# Redesigning a nanobody against an isochorismatase family protein

A tyrosine on a loop of the target met the starting nanobody from several sides, with leucines and an isoleucine against it and a hydrogen bond from a framework tyrosine. The target was an isochorismatase family protein from an Acidobacteriota bacterium, and the surrounding site was largely greasy.

Target sequence: MKHPSILNPRRAALAVIDMQEAFRPMIEGFADYAQRIAVLVQACRTLNVPILVTEQYPKGLGHTVAEIAAHLPEDLTPLEKLTFSACGVQEFDTQLRERHAEQVIVCGIEAHICVSQTVHDLLRLGYQVQLASDAIAARLPQNRDVALQKMTSHGAVMSSVEMAVFELCGAAGTDEFKQIQRLVKELR

Starting nanobody: QVQLQESGGGLVQAGGSLRLSCKASGILSSSYLLTWYRQAPGKERELVALILYGGLTVTVDSVKGRFTISRDNVQNTVYLEMNNLKPEDTAVYYCNAIDLDTAEEYWGQGTQVTVSS

Structure prediction before any mutation:
Amino acid sequence: MKHPSILNPRRAALAVIDMQEAFRPMIEGFADYAQRIAVLVQACRTLNVPILVTEQYPKGLGHTVAEIAAHLPEDLTPLEKLTFSACGVQEFDTQLRERHAEQVIVCGIEAHICVSQTVHDLLRLGYQVQLASDAIAARLPQNRDVALQKMTSHGAVMSSVEMAVFELCGAAGTDEFKQIQRLVKELR
Amino acid sequence: QVQLQESGGGLVQAGGSLRLSCKASGILSSSYLLTWYRQAPGKERELVALILYGGLTVTVDSVKGRFTISRDNVQNTVYLEMNNLKPEDTAVYYCNAIDLDTAEEYWGQGTQVTVSS
């Protein structure tokens, strides 16, 4: 039996928050964040971990960037929201409950706005939240740092893409492990 | 509650300029997504430009480089600066505000813009 803070692929879900084209020019290093999220998405698919994607007002702000969207299941429909928190969309919580999620890995933008408010709602609802901190961004680095501190002080578990992926994988010597190793080599 | 009132429309010759204003009766906090829409005769209402927290603006391709959205938080006013107007810009222009804390949406009554050739 592993410690409760170790990710379990049967009880985990991934939430990708608002990685949309309109935000690309305002976030330094956006392409690197998108690439790390693409790795996390691909790892979750390999390990059968459910993926949820949100889009803030996509009619005006565009859709999830191609670097990520290319790796999503074809039948996945991003959840459109008009609220900061993803939990403002009832279907977000409904999908987590239907998939029996207890651990939610969170990545995306912006750390101190939609990400932070989503994380705090998830914590209030009783989920364990894992922060893929190298895949959580903000326009200003100070806001990212403050947001991570606030979320962890209220019970979110600090993590990283590589840490999350290897915890979900759990074992070496499988075909899944070999695929995971190839994906992790893409991280910089 | 927020009430929105547009002004600044009118008749203008092609190539001309207009500035639309949208005055809010309440405070337009940074939590509001502010959008200008337009509806030409016989067509669906379409998004023209938006402004989000942090000063992010988006304009649709058909007006990019010609229209600029801005906001004045002291005056609680949203502007649409329209330059190099074309007859196809003829429409009723609507101001829209969405409170991103509550998802509540508010519309103005609209202001007519007519661009003569």

Residues are numbered sequentially along each chain, without antibody numbering. The tyrosine was the target's Tyr57, and the nanobody's binding loops (CDR1, CDR2 and CDR3) also reached target Phe23, Met26, Leu61, Leu82, Phe84 and Ile113.

All structures were predicted, and each effect came from comparing modelled interfaces rather than from measurement. Every variant was built on and judged against the baseline, the best design up to that point.

## Tyr53→Leu

Tyr53→Leu, in CDR2, was predicted to impair binding severely. The tyrosine had rested against target Phe84 and Ile113, and with leucine the nanobody could not be placed reliably. Leucine is hydrophobic but shorter and branched, so the patch may have needed the reach and flat face of a ring.

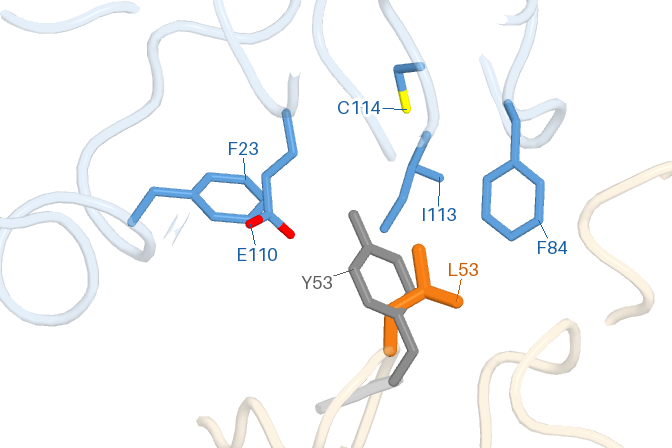
Tyr53→Leu near target Phe23, Phe84 and Ile113, with the old side chain gray, the new one orange and target residues blue. In every panel, a dashed line is a polar contact in that particular model; a bond that most other predictions lack is treated as absent in the text.

## Ser30→Asp

Predicted affinity increased with Ser30→Asp in CDR1, which became the baseline. The serine had no steady target contact, and the aspartate only grazed target Phe84. Elsewhere, nanobody Ala103 met target Leu82, while nanobody Leu47 left target Tyr57. These small shifts did not clearly explain the gain.

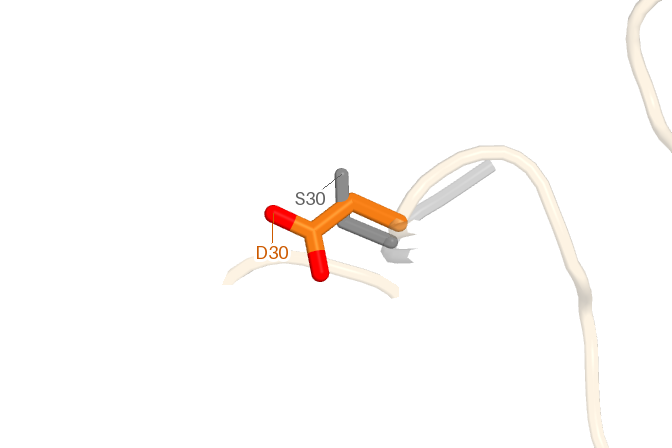
Ser30→Asp, with no target residue close enough to draw.

## Leu100→His

In CDR3, Leu100→His was predicted to impair binding. The leucine had lain against target Leu82, Thr83 and Phe84, with a backbone-to-backbone hydrogen bond to Phe84. Histidine still touched Phe84, but hydrogen-bonded instead to target Gln56 and the backbone of Leu82.

Nanobody Tyr53 gained a hydrogen bond to target Glu110, while the backbone of nanobody Gly54 lost one to target Arg139. The new interactions apparently did not repay those given up, and leucine stayed.

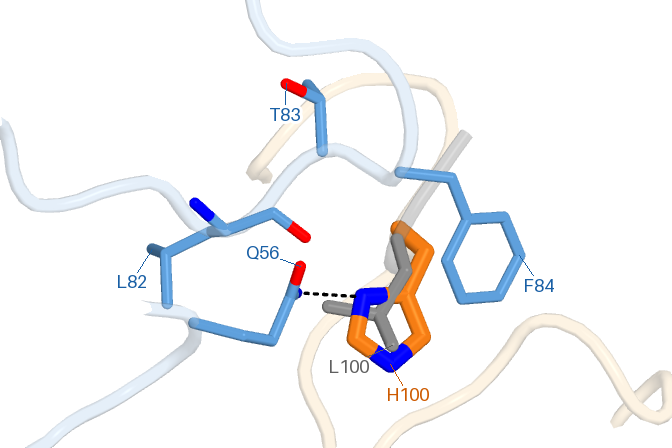
Leu100→His beside target Gln56, Leu82, Thr83 and Phe84.

## Tyr53→Phe, Gly55→Asp and Leu56→Met

Three CDR2 mutations, Tyr53→Phe, Gly55→Asp and Leu56→Met, sharply decreased predicted affinity. Phe53 kept target Phe84 and Ile113 and added Phe23. Asp55 formed a salt bridge with target Arg139, where glycine had no steady contact. Met56 added target Ala22 to the leucine's partners, Phe23 and Met26.

The bond from nanobody Gly54 to target Arg139 disappeared, as did Ala103's contact with target Leu82, but the contacts hardly accounted for so large a drop. The set was discarded.

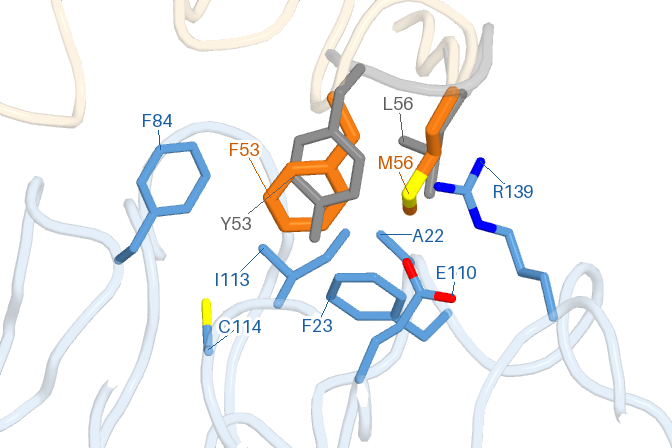
Tyr53→Phe and Leu56→Met among target Ala22, Phe23, Phe84, Ile113 and Arg139.

## Leu52→Ile, Gly55→Asp and Leu56→Met

Another CDR2 set, Leu52→Ile, Gly55→Asp and Leu56→Met, was predicted to improve binding. Position 52 moved from target Phe23 to Leu61. Asp55 again paired its negative charge with target Arg139, and the flexible Met56 stretched across target Ala22, Phe23, Met26 and Arg139.

The last two mutations had also been in the previous variant, so their value evidently depended on the residues at 52 and 53. No one mutation could take the credit, and all three entered the baseline.

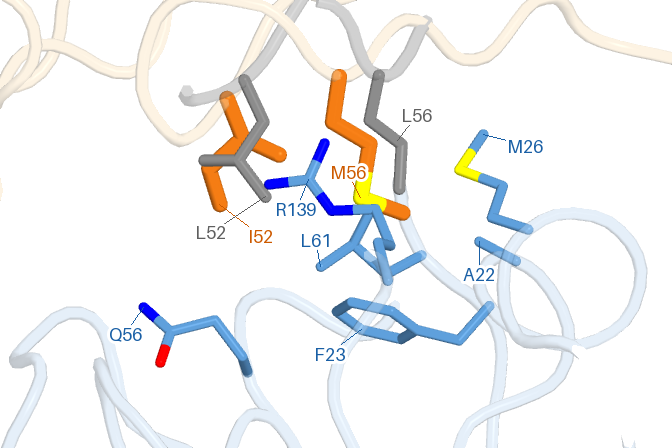
Leu56→Met and Leu52→Ile near target Ala22, Phe23, Met26, Leu61 and Arg139.

## Leu100→His with the revised CDR2

On this baseline, Leu100→His left predicted affinity about the same and was not kept. Histidine again touched target Phe84 and hydrogen-bonded to target Gln56 and the Leu82 backbone. The leucine it replaced now touched only Leu82 and Phe84, without its earlier backbone bond. With less to lose, the same exchange may have broken even.

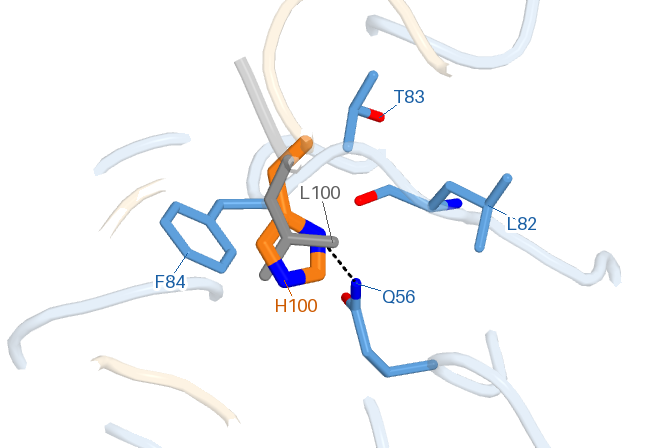
Leu100→His with target Gln56, Leu82, Thr83 and Phe84 around it.

## Met56→Leu

Reversing one CDR2 change with Met56→Leu made little difference to predicted binding. Leucine kept target Phe23 and Arg139 but lost Ala22 and Met26, while nanobody Tyr53 gained a hydrogen bond to target Gln56. Methionine stayed, although its wider reach seemed dispensable.

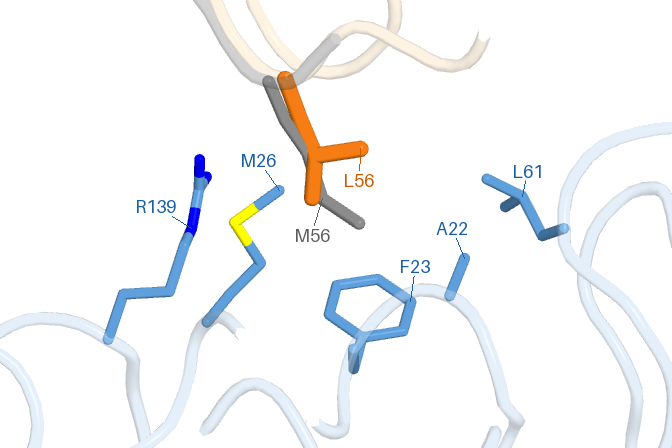
Met56→Leu near target Ala22, Phe23, Met26 and Arg139.

## Leu33→Phe and Leu50→Gly

Predicted affinity fell steeply when Leu33→Phe in CDR1 was paired with Leu50→Gly in CDR2. Both leucines had pressed against target Tyr57, and Leu50 also reached target Gly60 and Leu61. The variant had no dependable binding position. The larger ring might have crowded Tyr57, or glycine might have left a cavity beside it, but the two effects could not be separated.

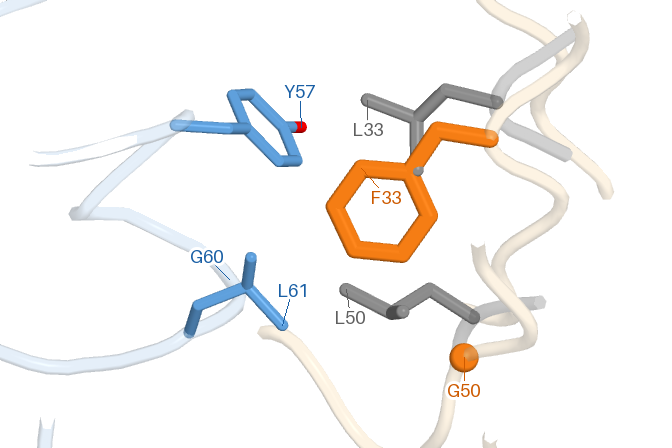
Leu33→Phe and Leu50→Gly around target Tyr57, Gly60 and Leu61.

## Leu33→Tyr, Tyr53→Trp and Asp101→Thr

Leu33→Tyr, Tyr53→Trp and Asp101→Thr, one in each binding loop, were predicted to impair binding greatly. Tyr33 kept target Tyr57, added Leu82 and hydrogen-bonded to Gln56. Trp53 kept target Phe84 and Ile113 but traded Phe23 for Cys114. Thr101 lost the aspartate's faint touch on target Phe84.

Meanwhile, nanobody Leu47 came away from target Tyr57, and Ile98 shifted there from target Leu82. The bulkier rings may have found new partners at the expense of the overall fit.

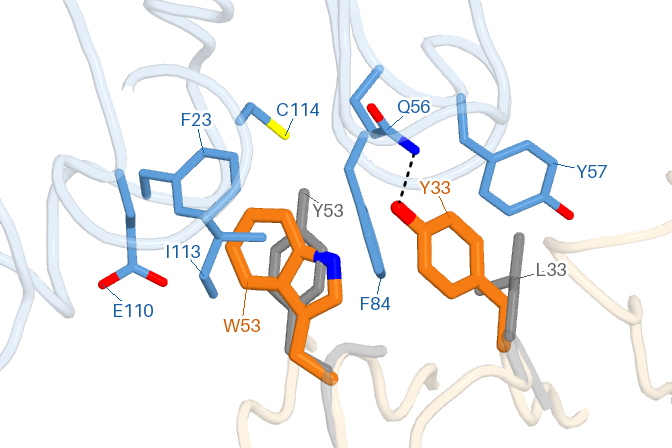
Tyr53→Trp and Leu33→Tyr among target Phe23, Gln56, Tyr57, Phe84, Ile113 and Cys114.

## Leu50→Phe, Tyr53→Lys and Leu100→Phe

A large decrease in predicted affinity followed Leu50→Phe and Tyr53→Lys in CDR2 with Leu100→Phe in CDR3. No trustworthy arrangement emerged. The original residues had covered three target patches: Tyr57 to Leu61, the Phe23–Phe84–Ile113 cluster, and Leu82 with Phe84. A charged lysine in that greasy cluster was a plausible problem, though either new ring could also have fitted poorly.

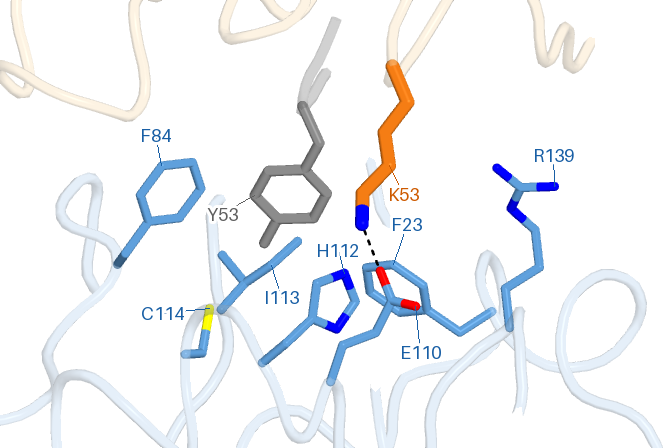
Tyr53→Lys near target Phe23, Phe84, Glu110 and Ile113.

## Leu100→His and Ala103→Glu

The CDR3 pair Leu100→His and Ala103→Glu was predicted to improve binding and was carried forward. Histidine again replaced leucine's packing on target Leu82 with hydrogen bonds to that residue's backbone and to target Gln56, while staying against Phe84. Glu103 lay along target Leu82 and Thr83, where alanine had no steady contact.

Histidine alone had been neutral on this baseline, which pointed to the glutamate or to the pairing. Its longer side chain may have supplied the packing that histidine gave up.

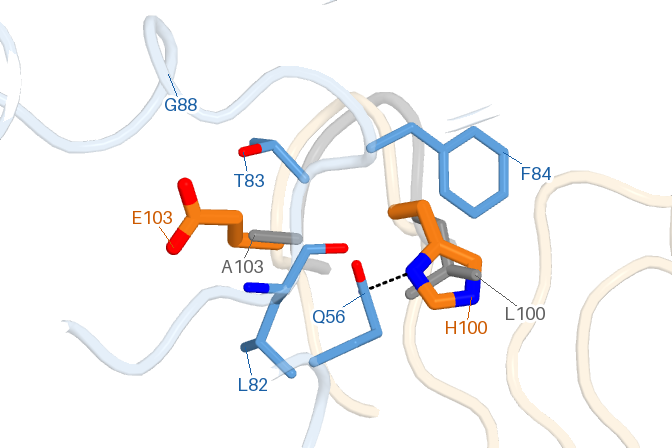
Leu100→His and Ala103→Glu beside target Gln56, Leu82, Thr83 and Phe84.

## Leu33→Asp

On its own, Leu33→Asp in CDR1 was predicted to impair binding drastically. Leucine had sat against target Tyr57, and the aspartate variant could not be positioned with confidence. A short, charged side chain probably lost that hydrophobic contact and was also costly to shield from water.

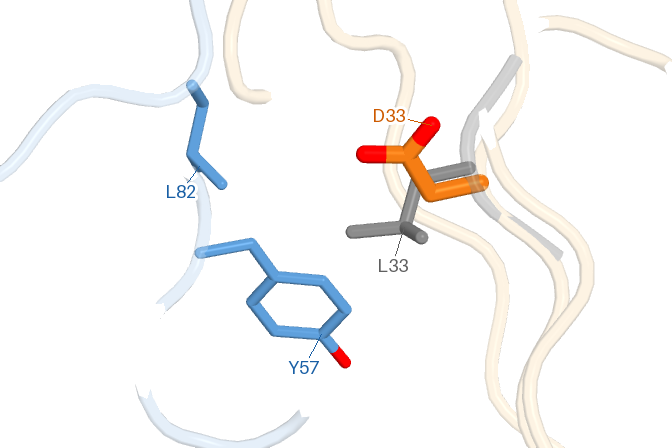
Leu33→Asp next to target Tyr57 and Leu82.

## Ser29→Asp and Tyr53→Phe

Predicted affinity held roughly level with Ser29→Asp in CDR1 and Tyr53→Phe in CDR2. Neither residue at 29 steadily touched the target. Phe53 met target Phe23, Phe84 and Ile113 just as tyrosine had, suggesting that the ring mattered more than its hydroxyl on this baseline. Neither mutation was kept.

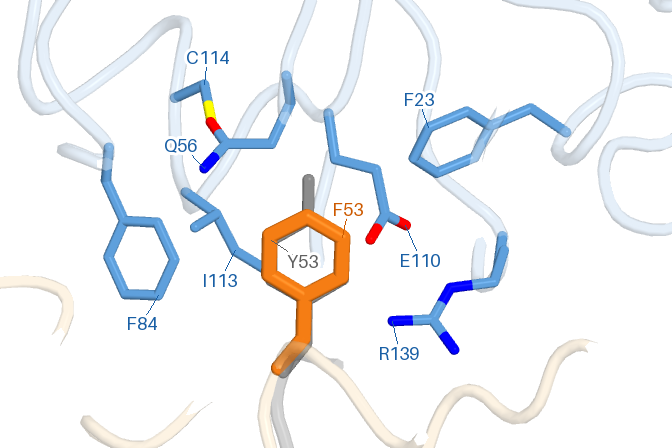
Tyr53→Phe among target Phe23, Phe84 and Ile113.

## Leu33→Val and His100→Glu

Combining Leu33→Val in CDR1 with His100→Glu in CDR3 strongly decreased predicted affinity. The smaller valine still touched target Tyr57. Glu100 kept the hydrogen bond to target Gln56, but lost histidine's bond to the Leu82 backbone and its contact with Phe84. Nanobody Ile98 also left target Leu82, and Glu103 left target Thr83. A loosened CDR3 was a likely contributor, though valine may have shared the blame.

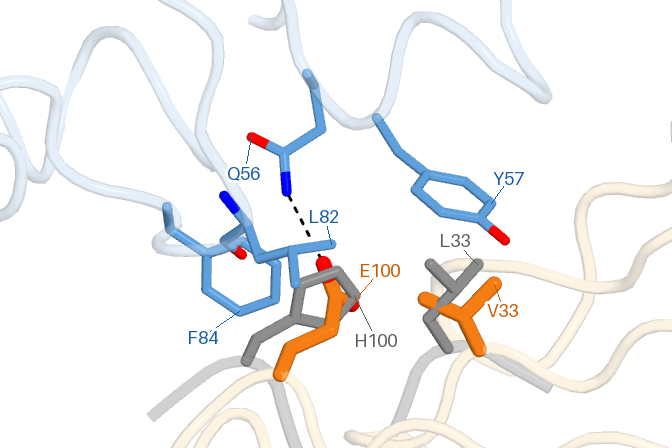
His100→Glu and Leu33→Val near target Gln56, Tyr57, Leu82 and Phe84.

## Ser29→Asp, Ser31→Asn and Tyr53→Phe

Ser29→Asp and Ser31→Asn in CDR1, together with Tyr53→Phe, produced no clear change in predicted binding. Asp29 made no steady contact, and Asn31 merely brushed target Phe84, which the serine no longer reliably reached. Phe53 preserved the tyrosine's hydrophobic contacts. The baseline stood.

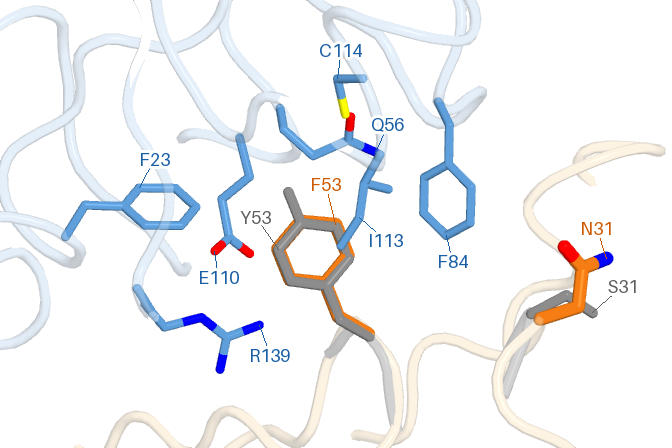
Tyr53→Phe and Ser31→Asn with target Phe23, Phe84 and Ile113.

## Leu28→Ile

Leu28→Ile in CDR1 had a negligible effect on predicted affinity and was set aside. Neither side chain made a lasting target contact, so moving a methyl branch probably changed little at the interface.

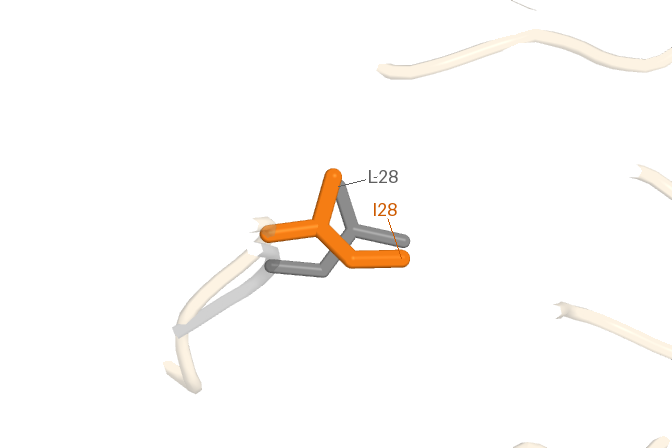
Leu28→Ile, with no target residue within drawing range.

## Leu28→Ile and Tyr53→Phe

With both Leu28→Ile and Tyr53→Phe, predicted binding again matched the baseline, which remained in place. Ile28 stayed clear of the target, and Phe53 kept target Phe23, Phe84 and Ile113. Since Leu28→Ile was neutral alone, this strengthened the inference that the hydroxyl was optional here.

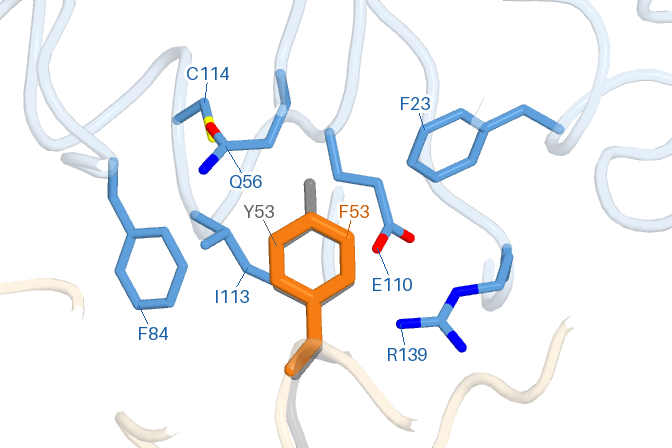
Tyr53→Phe alongside target Phe23, Phe84 and Ile113.

## Thr102→Ser

Thr102→Ser in CDR3 left predicted affinity essentially unchanged, and threonine stayed. Neither residue steadily contacted the target, so the missing methyl group presumably had no interface role.

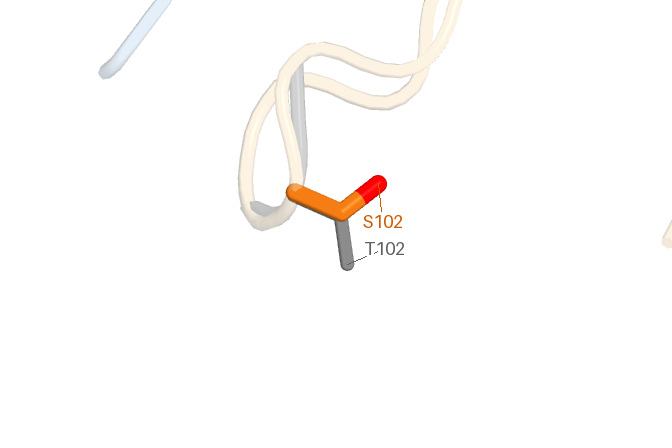
Thr102→Ser, with no target residue near enough to show.

## The final design

The best design carried Ser30→Asp, Leu52→Ile, Gly55→Asp, Leu56→Met, Leu100→His and Ala103→Glu. It was predicted to bind far better than the starting nanobody, with a confidently modelled interface.

Final nanobody: QVQLQESGGGLVQAGGSLRLSCKASGILSDSYLLTWYRQAPGKERELVALIIYGDMTVTVDSVKGRFTISRDNVQNTVYLEMNNLKPEDTAVYYCNAIDHDTEEEYWGQGTQVTVSS

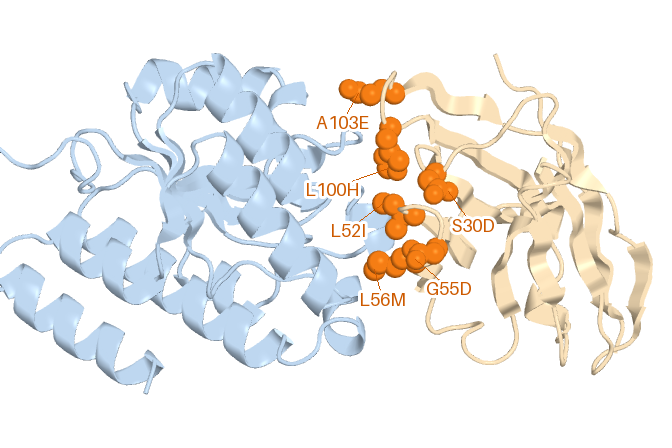
The whole final complex, with the target pale blue, the nanobody pale orange and the side chains that differ from the start as orange spheres.

## What this target wants from a binder

Around target Tyr57, the predictions favored medium-sized hydrophobic side chains: nanobody Leu33, Leu47, Leu50 and Ile98, with a hydrogen bond from Tyr37. Every variant that altered 33 or 50 was predicted to bind far worse, although only Leu33→Asp was tested alone.

Against target Phe23, Phe84 and Ile113, they favored a single aromatic ring at nanobody position 53. Tyrosine was the safer choice, since phenylalanine matched it only on the last baseline. Nearby, they favored Ile52 against target Leu61, Asp55 paired with target Arg139, and methionine or leucine at 56 over target Phe23, best treated as a set.

Along target Leu82 to Phe84, they favored nanobody His100 and Glu103 together, combining hydrogen bonds with packing. Asp30 also helped for unclear reasons, while the mutations tried at nanobody positions 28, 29, 31 and 102 made little difference.

The predictions argued against a negative charge at 33 and leucine at 53. Less directly, they warned against larger rings at 33, 50 or 53, glycine at 50, lysine at 53, and valine at 33 with glutamate at 100, all seen only in combinations.